The target is a DUF3862 domain-containing protein from Methylobacterium.

Target sequence: MSNLQYTAALAVLLAFGIVPATASECRATRAAYGALKHGMPYHRVVEILGCPGRTVTRMSIGETRRTTYAWQGTGRYGANLTLSFRNGQLTGKSQLGLN

Starting binder sequence: SDGEVVVRVDVEIPPNPEMLLQGYEMSRQMFLDAIDEARSPEVRRVIRRMLERFERRFRRAMRRIEDRGQREVARVLVSQ

This is the structural model for those sequences.
Amino acid sequence: MSNLQYTAALAVLLAFGIVPATASECRATRAAYGALKHGMPYHRVVEILGCPGRTVTRMSIGETRRTTYAWQGTGRYGANLTLSFRNGQLTGKSQLGLN
Amino acid sequence: SDGEVVVRVDVEIPPNPEMLLQGYEMSRQMFLDAIDEARSPEVRRVIRRMLERFERRFRRAMRRIEDRGQREVARVLVSQ
Repeated sequence: MSNLQYTAALAVLLAFGIVPATASECRATRAAYGALKHGMPYHRVVEILGCPGRTVTRMSIGETRRTTYAWQGTGRYGANLTLSFRNGQLTGKSQLGLN
Repeated sequence: SDGEVVVRVDVEIPPNPEMLLQGYEMSRQMFLDAIDEARSPEVRRVIRRMLERFERRFRRAMRRIEDRGQREVARVLVSQ
């Protein structure tokens, strides 16, 4: 069977209980929040946080798009961060309870 | 005029109170920034009207969460 290499790779991922980073590992930590800069494009924010945000509010006014996203944060229950974007670029950030 | 500027707002209410409040404050600021950026008094009035609708939706959502919490406390107290 030619699946020995694939079986070992799959078993390693499952044995560590780790979903591949491309799949689901959110890193909405205090350090990641600090790395977010005004004007940063959304795809860079997602790369830093490890996951996409949950849309809270989406607004379109003519050709201008504004979106507010929220992430569950690491830390205590209710830890979160919220970000606002204008035309795909970060314009505001706020956090509560992140570690 | 019939909409050289189309305004559309979609809102998804977060399920827990902390995310709800943070999402509300950030979204409210987004409305205010949009009002400041608008060149047309007519567009500003439309955005203000949508902000008012957003605030009513938020208050209803908060009331539902508070009502659910009050009902849960009442059931526990009565059952004790």

Every structure and binding effect described here is a computational prediction, not a measurement.

## Mutant 1: V7T, M26T

In the starting binder, our first baseline, strand residue Val7 rests against target Ile61. Met26, on the first helix, lies across target Thr68, Thr82, Ser84, Gly92, Lys93 and Ser94. V7T with M26T — predicted call: worse.

Thr7 hydrogen-bonds to target Ser60, while Thr26 reaches only the two target threonines. A short, branched side chain probably covers this patch poorly, though either mutation could be responsible.

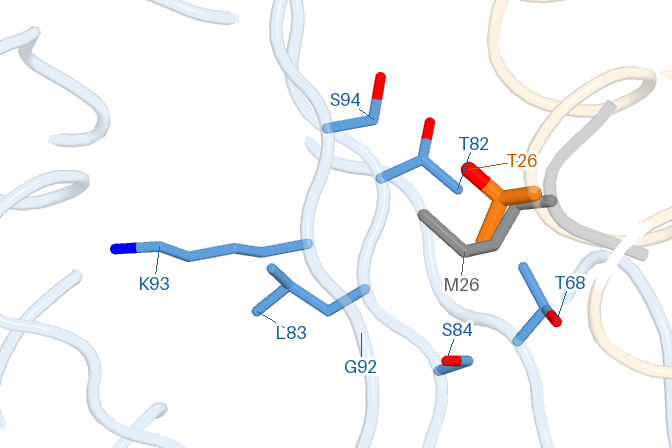
M26T beside target Thr68, Thr82, Ser84 and Gly92 to Ser94, with the old side chain gray, the new one orange and target residues blue. In every panel, a dashed line is a polar contact in that particular model; the text goes by what most predictions agree on, which may be fewer bonds.

## Mutant 2: D10E

The binder's Asp10 pairs with target Arg58, backbone to backbone. Given D10E, the mutant is expected to roughly equal the baseline in binding.

Glu10 keeps the pairing and adds a salt bridge to the same arginine, apparently worth little. Asp10 stays.

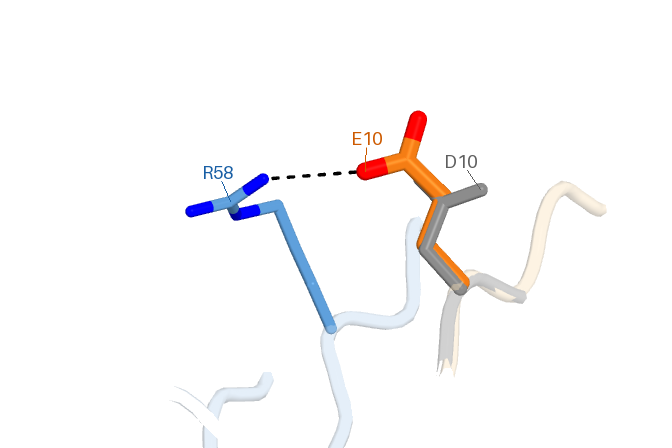
D10E beside target Arg58.

## Mutant 3: N16E, A38Q

Both positions lie in binder loops: Asn16 grazes target Gln72, and Ala38 has no lasting target contact. The verdict on N16E with A38Q is improved predicted binding, and this becomes the baseline.

Glu16 forms a salt bridge with target Arg54, and Gln38 brushes target Ile61. Binder Glu18 also gains a backbone hydrogen bond to target Asn80. The charge pair is a tempting explanation, but this mutant does not isolate it.

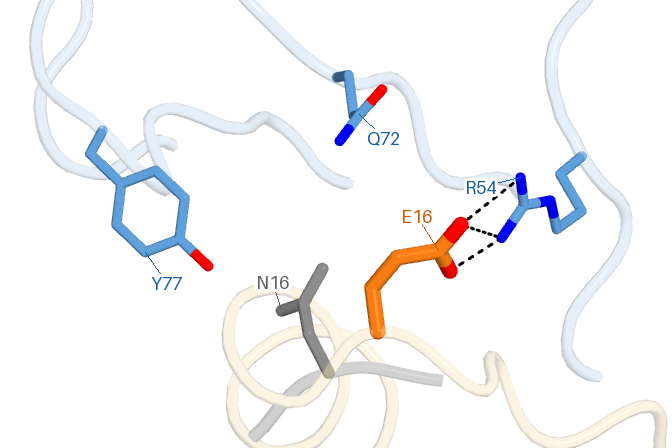
N16E with target Arg54, Gln72 and Tyr77.

## Mutant 4: E16P, G23A, S27A

Binder Glu16 pairs with target Arg54. On the first helix, Gly23 skims the target and Ser27 hydrogen-bonds to target Thr57. E16P, G23A and S27A — predicted call: far worse.

Pro16 and Ala23 settle against target Arg54 and Val56 respectively, but the salt bridge and serine hydrogen bond vanish, and binder Pro14 loses its hold on Val56. Lost polar bonds, a stiffer loop or crowding by the new methyl group could each contribute.

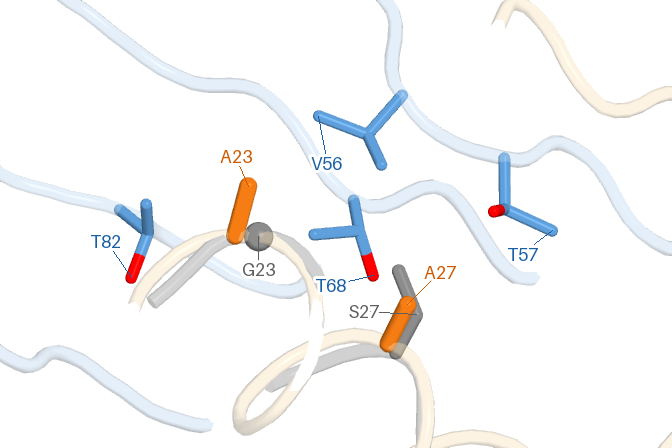
S27A and G23A with target Val56, Thr57, Thr68 and Thr82.

## Mutant 5: V6A, M26F, E37S

Binder Val6 makes a backbone hydrogen bond with target Gly62, Met26 covers its broad patch, and Glu37 forms salt bridges with target Arg66 and Arg86. Given V6A, M26F and E37S, binding is expected to fall far short of the baseline.

Ala6 keeps the backbone bond and Phe26 covers much the same patch, but Ser37 holds neither arginine. Losing that charge is the likeliest cause, although the rigid phenyl ring may also fit less well.

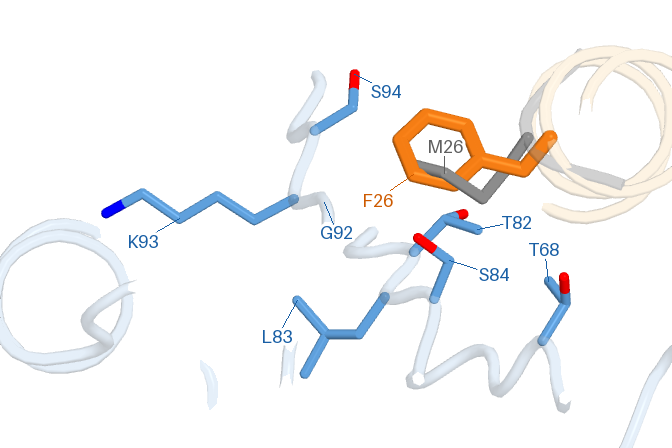
M26F with target Thr68, Thr82 to Ser84 and Gly92 to Ser94.

## Mutant 6: E4S, V5T, M50H

Val5, in the binder's opening loop, leans on target Ile61. Neither Glu4 nor second-helix Met50 steadily touches the target. The verdict on E4S, V5T and M50H is improved computed binding, so all three are carried forward.

Thr5 keeps the valine's contact, and Ser4 and His50 make none. The contacts do not explain the gain.

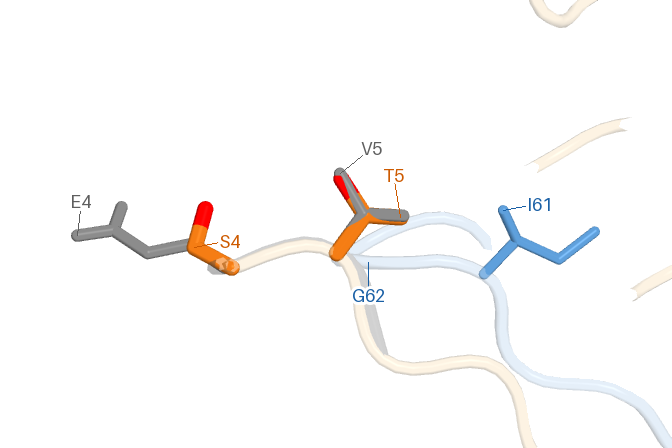
V5T and E4S near target Ile61 and Gly62.

## Mutant 7: P15I, S27N, A34Q

In this baseline, Pro15 grazes target Arg54, Ser27 hydrogen-bonds to target Thr57 and Thr68, and Ala34 rests on target Arg66. P15I, S27N and A34Q — predicted call: worse.

Ile15 loses contact, Asn27 keeps both bonds, and Gln34 spreads over target Met59, Ile61, Thr64 and Arg66. The binder shifts, however, and its strand pairs two residues farther along the target. That slip may cost more than the added contacts repay.

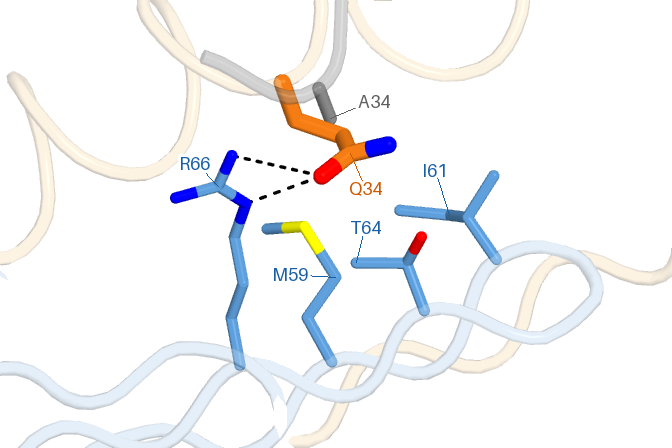
A34Q with target Met59, Ile61, Thr64 and Arg66, with the old binder overlaid on the new pose.

## Mutant 8: E12N, E16L, E18Y

Binder Glu12 pairs through its backbone with target Val56, Glu16 with target Arg54 by charge, and Glu18 meets target Gly78 and Asn80. Given E12N, E16L and E18Y, the mutant is expected to bind less well than the baseline.

Asn12 preserves the pairing, but Leu16 has no salt bridge and Tyr18 loses the bond to Asn80. Removing three negative charges may be unfavorable against this arginine-rich face.

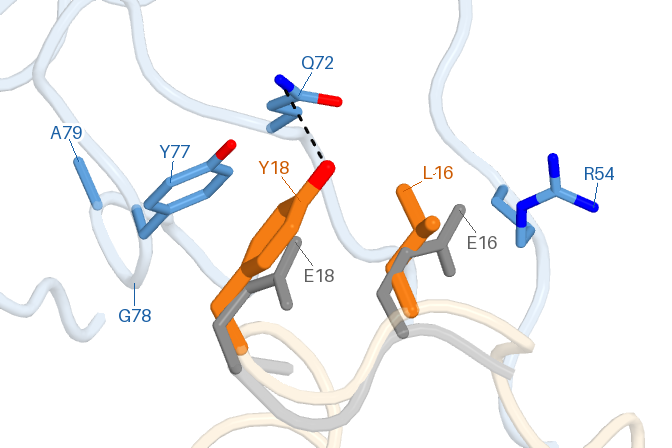
E18Y and E16L with target Arg54, Gln72 and Tyr77 to Ala79.

## Mutant 9: D10E

Binder Asp10 still pairs with the backbone of target Arg58. The verdict on D10E in this newer baseline is essentially unchanged predicted binding, and it is not kept.

Only the backbone bond appears this time, which either acid can supply.

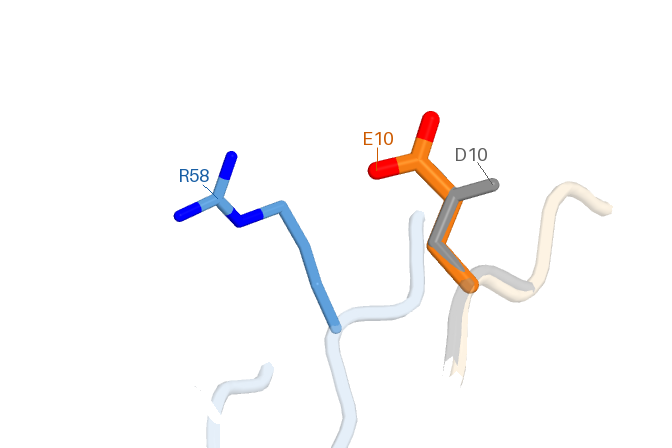
D10E next to target Arg58.

## Mutant 10: E16W, A34Y

Binder Glu16 and Ala34 meet target Arg54 and Arg66 respectively. E16W with A34Y — predicted call: far worse.

The binder cannot be placed reliably, so there are no new contacts to interpret. One or both bulky rings may be hard to accommodate.

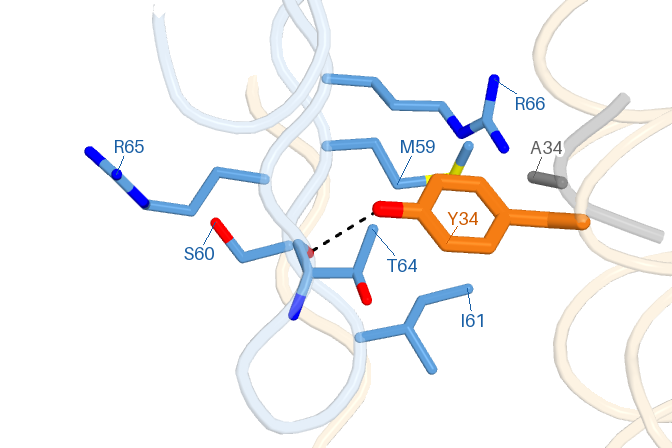
A34Y with target Met59 to Ile61 and Thr64 to Arg66.

## Mutant 11: E16A, F54I

Binder Glu16 holds its salt bridge, while Phe54, on the second helix, only brushes target Thr57. Given E16A and F54I, the mutant is expected to bind about as well as the baseline, which stays.

Neither new residue steadily touches the target, but binder Val9 and Ala34 gain contact with target Met59, and Pro15 with target Arg54. The salt bridge seems dispensable here, perhaps because this packing compensates.

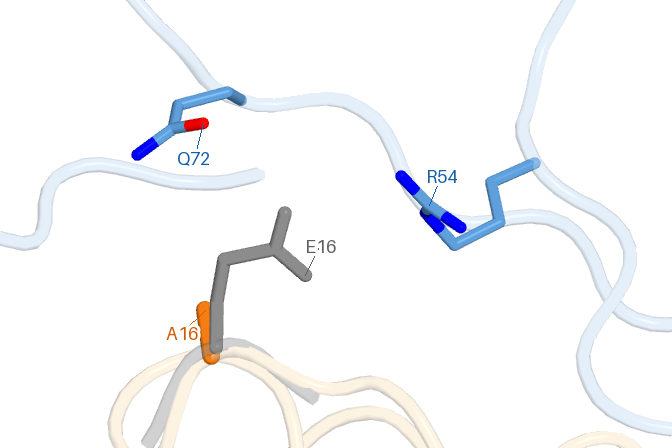
E16A with target Arg54 and Gln72.

## Mutant 12: E37K

Glu37, at the end of the binder's first helix, engages target Arg66 and Arg86. The verdict on E37K is greatly reduced predicted binding.

The binder docks differently, leaving Lys37 loosely near target Gln72 and Gly78. The arginines probably repel the lysine, and this lone mutation is the clearest evidence that charge matters here.

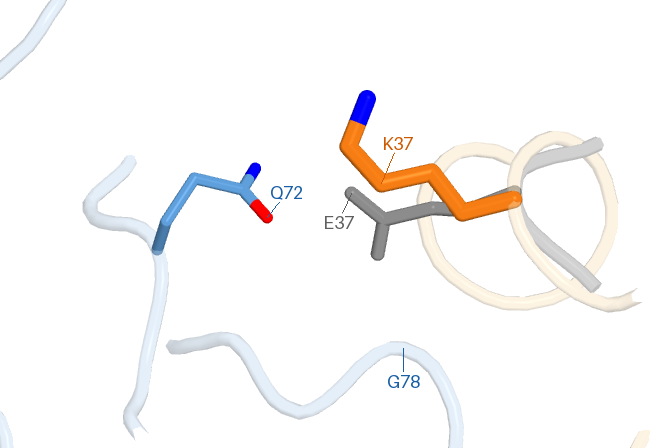
E37K near target Gln72 and Gly78, with the old binder overlaid on the new pose.

## Mutant 13: E18Y, F31Y, E37I

Along the binder's first helix, Glu18 meets target Gly78 and Asn80, Phe31 lies against target Thr57 and Met59, and Glu37 holds its two arginines. E18Y, F31Y and E37I — predicted call: far worse.

Tyr18 adds contacts with target Gln72 and Tyr77, and Tyr31 keeps its partners, but Ile37 forms no salt bridges. As in mutants 5 and 12, suspicion falls on losing Glu37.

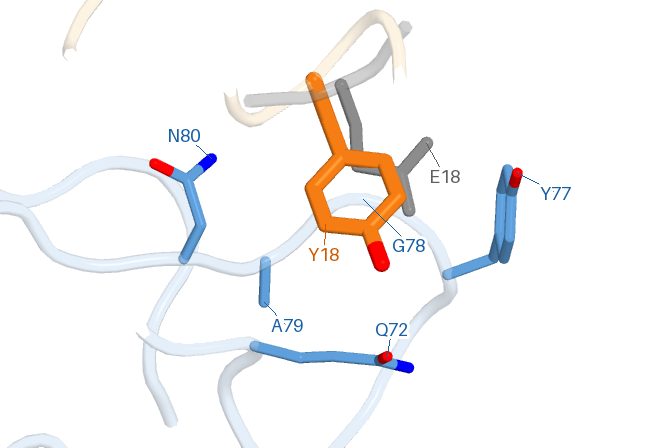
E18Y with target Gln72 and Tyr77 to Asn80.

## Mutant 14: M62F

Met62, on the binder's second helix, makes no lasting target contact. Given M62F, the mutant is expected to surpass the baseline in binding, and it takes over that role.

Phe62 also stays off the target, so contacts offer no explanation. Better packing within the binder is one possibility.

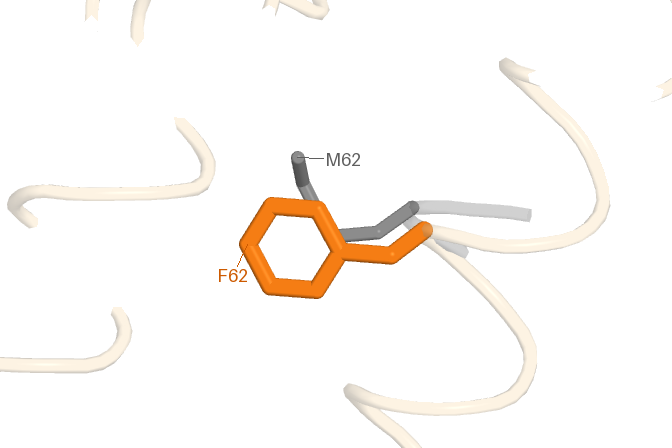
M62F, with no target residue close enough to draw.

## Mutant 15: M30Y, V76E

Binder Met30 nestles among target Thr57, Met59, Arg66, Thr67 and Thr68, while third-helix Val76 is outside the interface. The verdict on M30Y with V76E is sharply reduced modelled binding.

Tyr30 hydrogen-bonds to the target backbone but loses Thr67 and Thr68, and binder Ser27 also lets go of Thr68. Flexible methionine probably fits better, although Glu76, still off the target, could disturb the binder's fold.

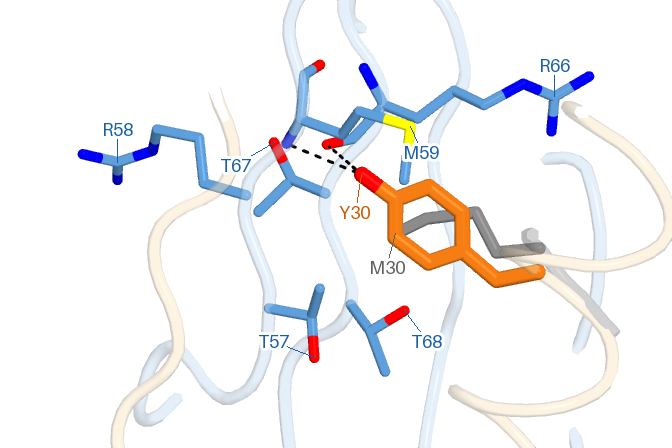
M30Y with target Thr57 to Met59 and Arg66 to Thr68.

## Mutant 16: P14A

Pro14, in the loop after the binder's strand, sits against target Val56. P14A — predicted call: far worse.

Ala14 loses that contact and merely grazes target Arg54. The proline ring likely supplies both a nonpolar surface and a constraint on the loop's shape.

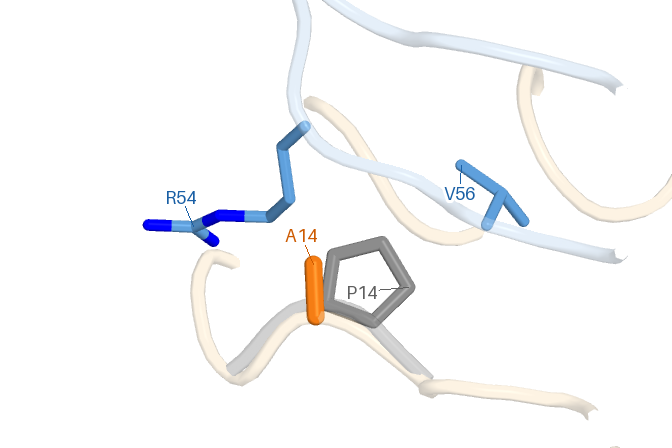
P14A with target Arg54 and Val56.

## Mutant 17: D10E, R68P

Binder Asp10 pairs with target Arg58, and binder Arg68, on the second helix, has no steady target partner. Given D10E and R68P, binding is expected to roughly match the baseline, and neither is adopted.

The backbone bond persists and Pro68 stays off the target. Proline often disrupts helices, but seems tolerated here.

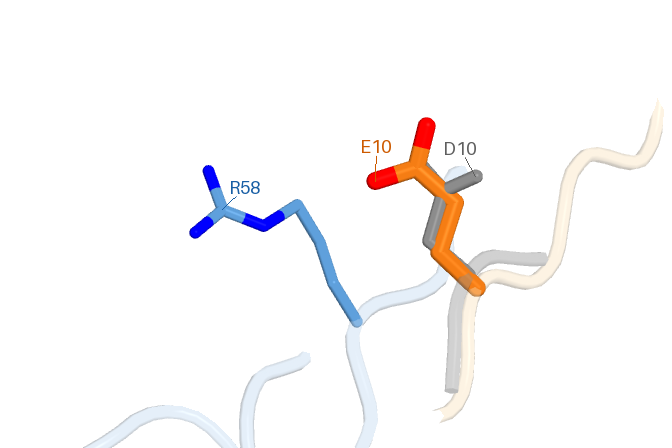
D10E alongside target Arg58.

## Mutant 18: V7M, V11A

On the binder's strand, Val7 contacts target Ile61, and Val11 lightly touches target Val56 and Thr57. The verdict on V7M with V11A is much weaker predicted binding.

Met7 keeps its partner and Ala11 settles on Thr57, while binder Ser27 loses its bond to target Thr68. These small changes hardly explain the drop. Valine favors strands, so replacing two may destabilize this one.

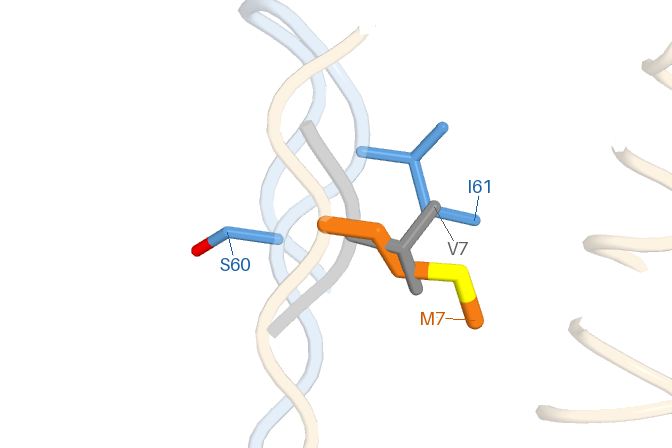
V7M with target Ser60 and Ile61.

## What the target wants

The best design is mutant 14, which carries E4S, V5T, N16E, A38Q, M50H and M62F. It has a confidently modelled interface and is predicted to bind far better than the start.

Final sequence: SDGSTVVRVDVEIPPEPEMLLQGYEMSRQMFLDAIDEQRSPEVRRVIRRHLERFERRFRRAFRRIEDRGQREVARVLVSQ

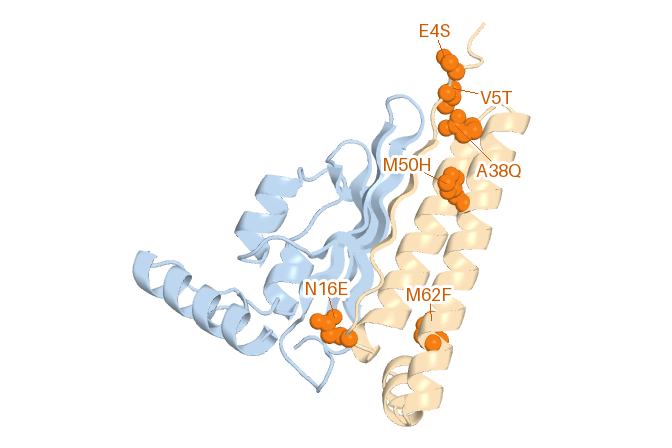
The final complex, with the target pale blue, the binder pale orange and side chains that differ from the start as orange spheres.

The predictions favor a binder that extends the target's sheet, with the backbone at positions 6, 8, 10 and 12 bonded to target Gly62, Ser60, Arg58 and Val56. Either acid serves at 10. Proline is strongly favored over alanine at 14, and the valines at 7 and 11 are best kept.

On the first helix, they favor an acid at 37, facing target Arg66 and Arg86. Long, flexible, nonpolar methionines at 26 and 30, a small hydrogen-bonding serine at 27 and a compact residue at 34 also appear preferred, though that evidence comes from combined mutations. Glu16 complements target Arg54 but seems replaceable, and Phe62 helps without touching the target.

They argue against removing or reversing the charge at 37, shortening 26, putting aromatic rings at 26, 30 or 34, and gaining side-chain contacts at the expense of the strand's alignment.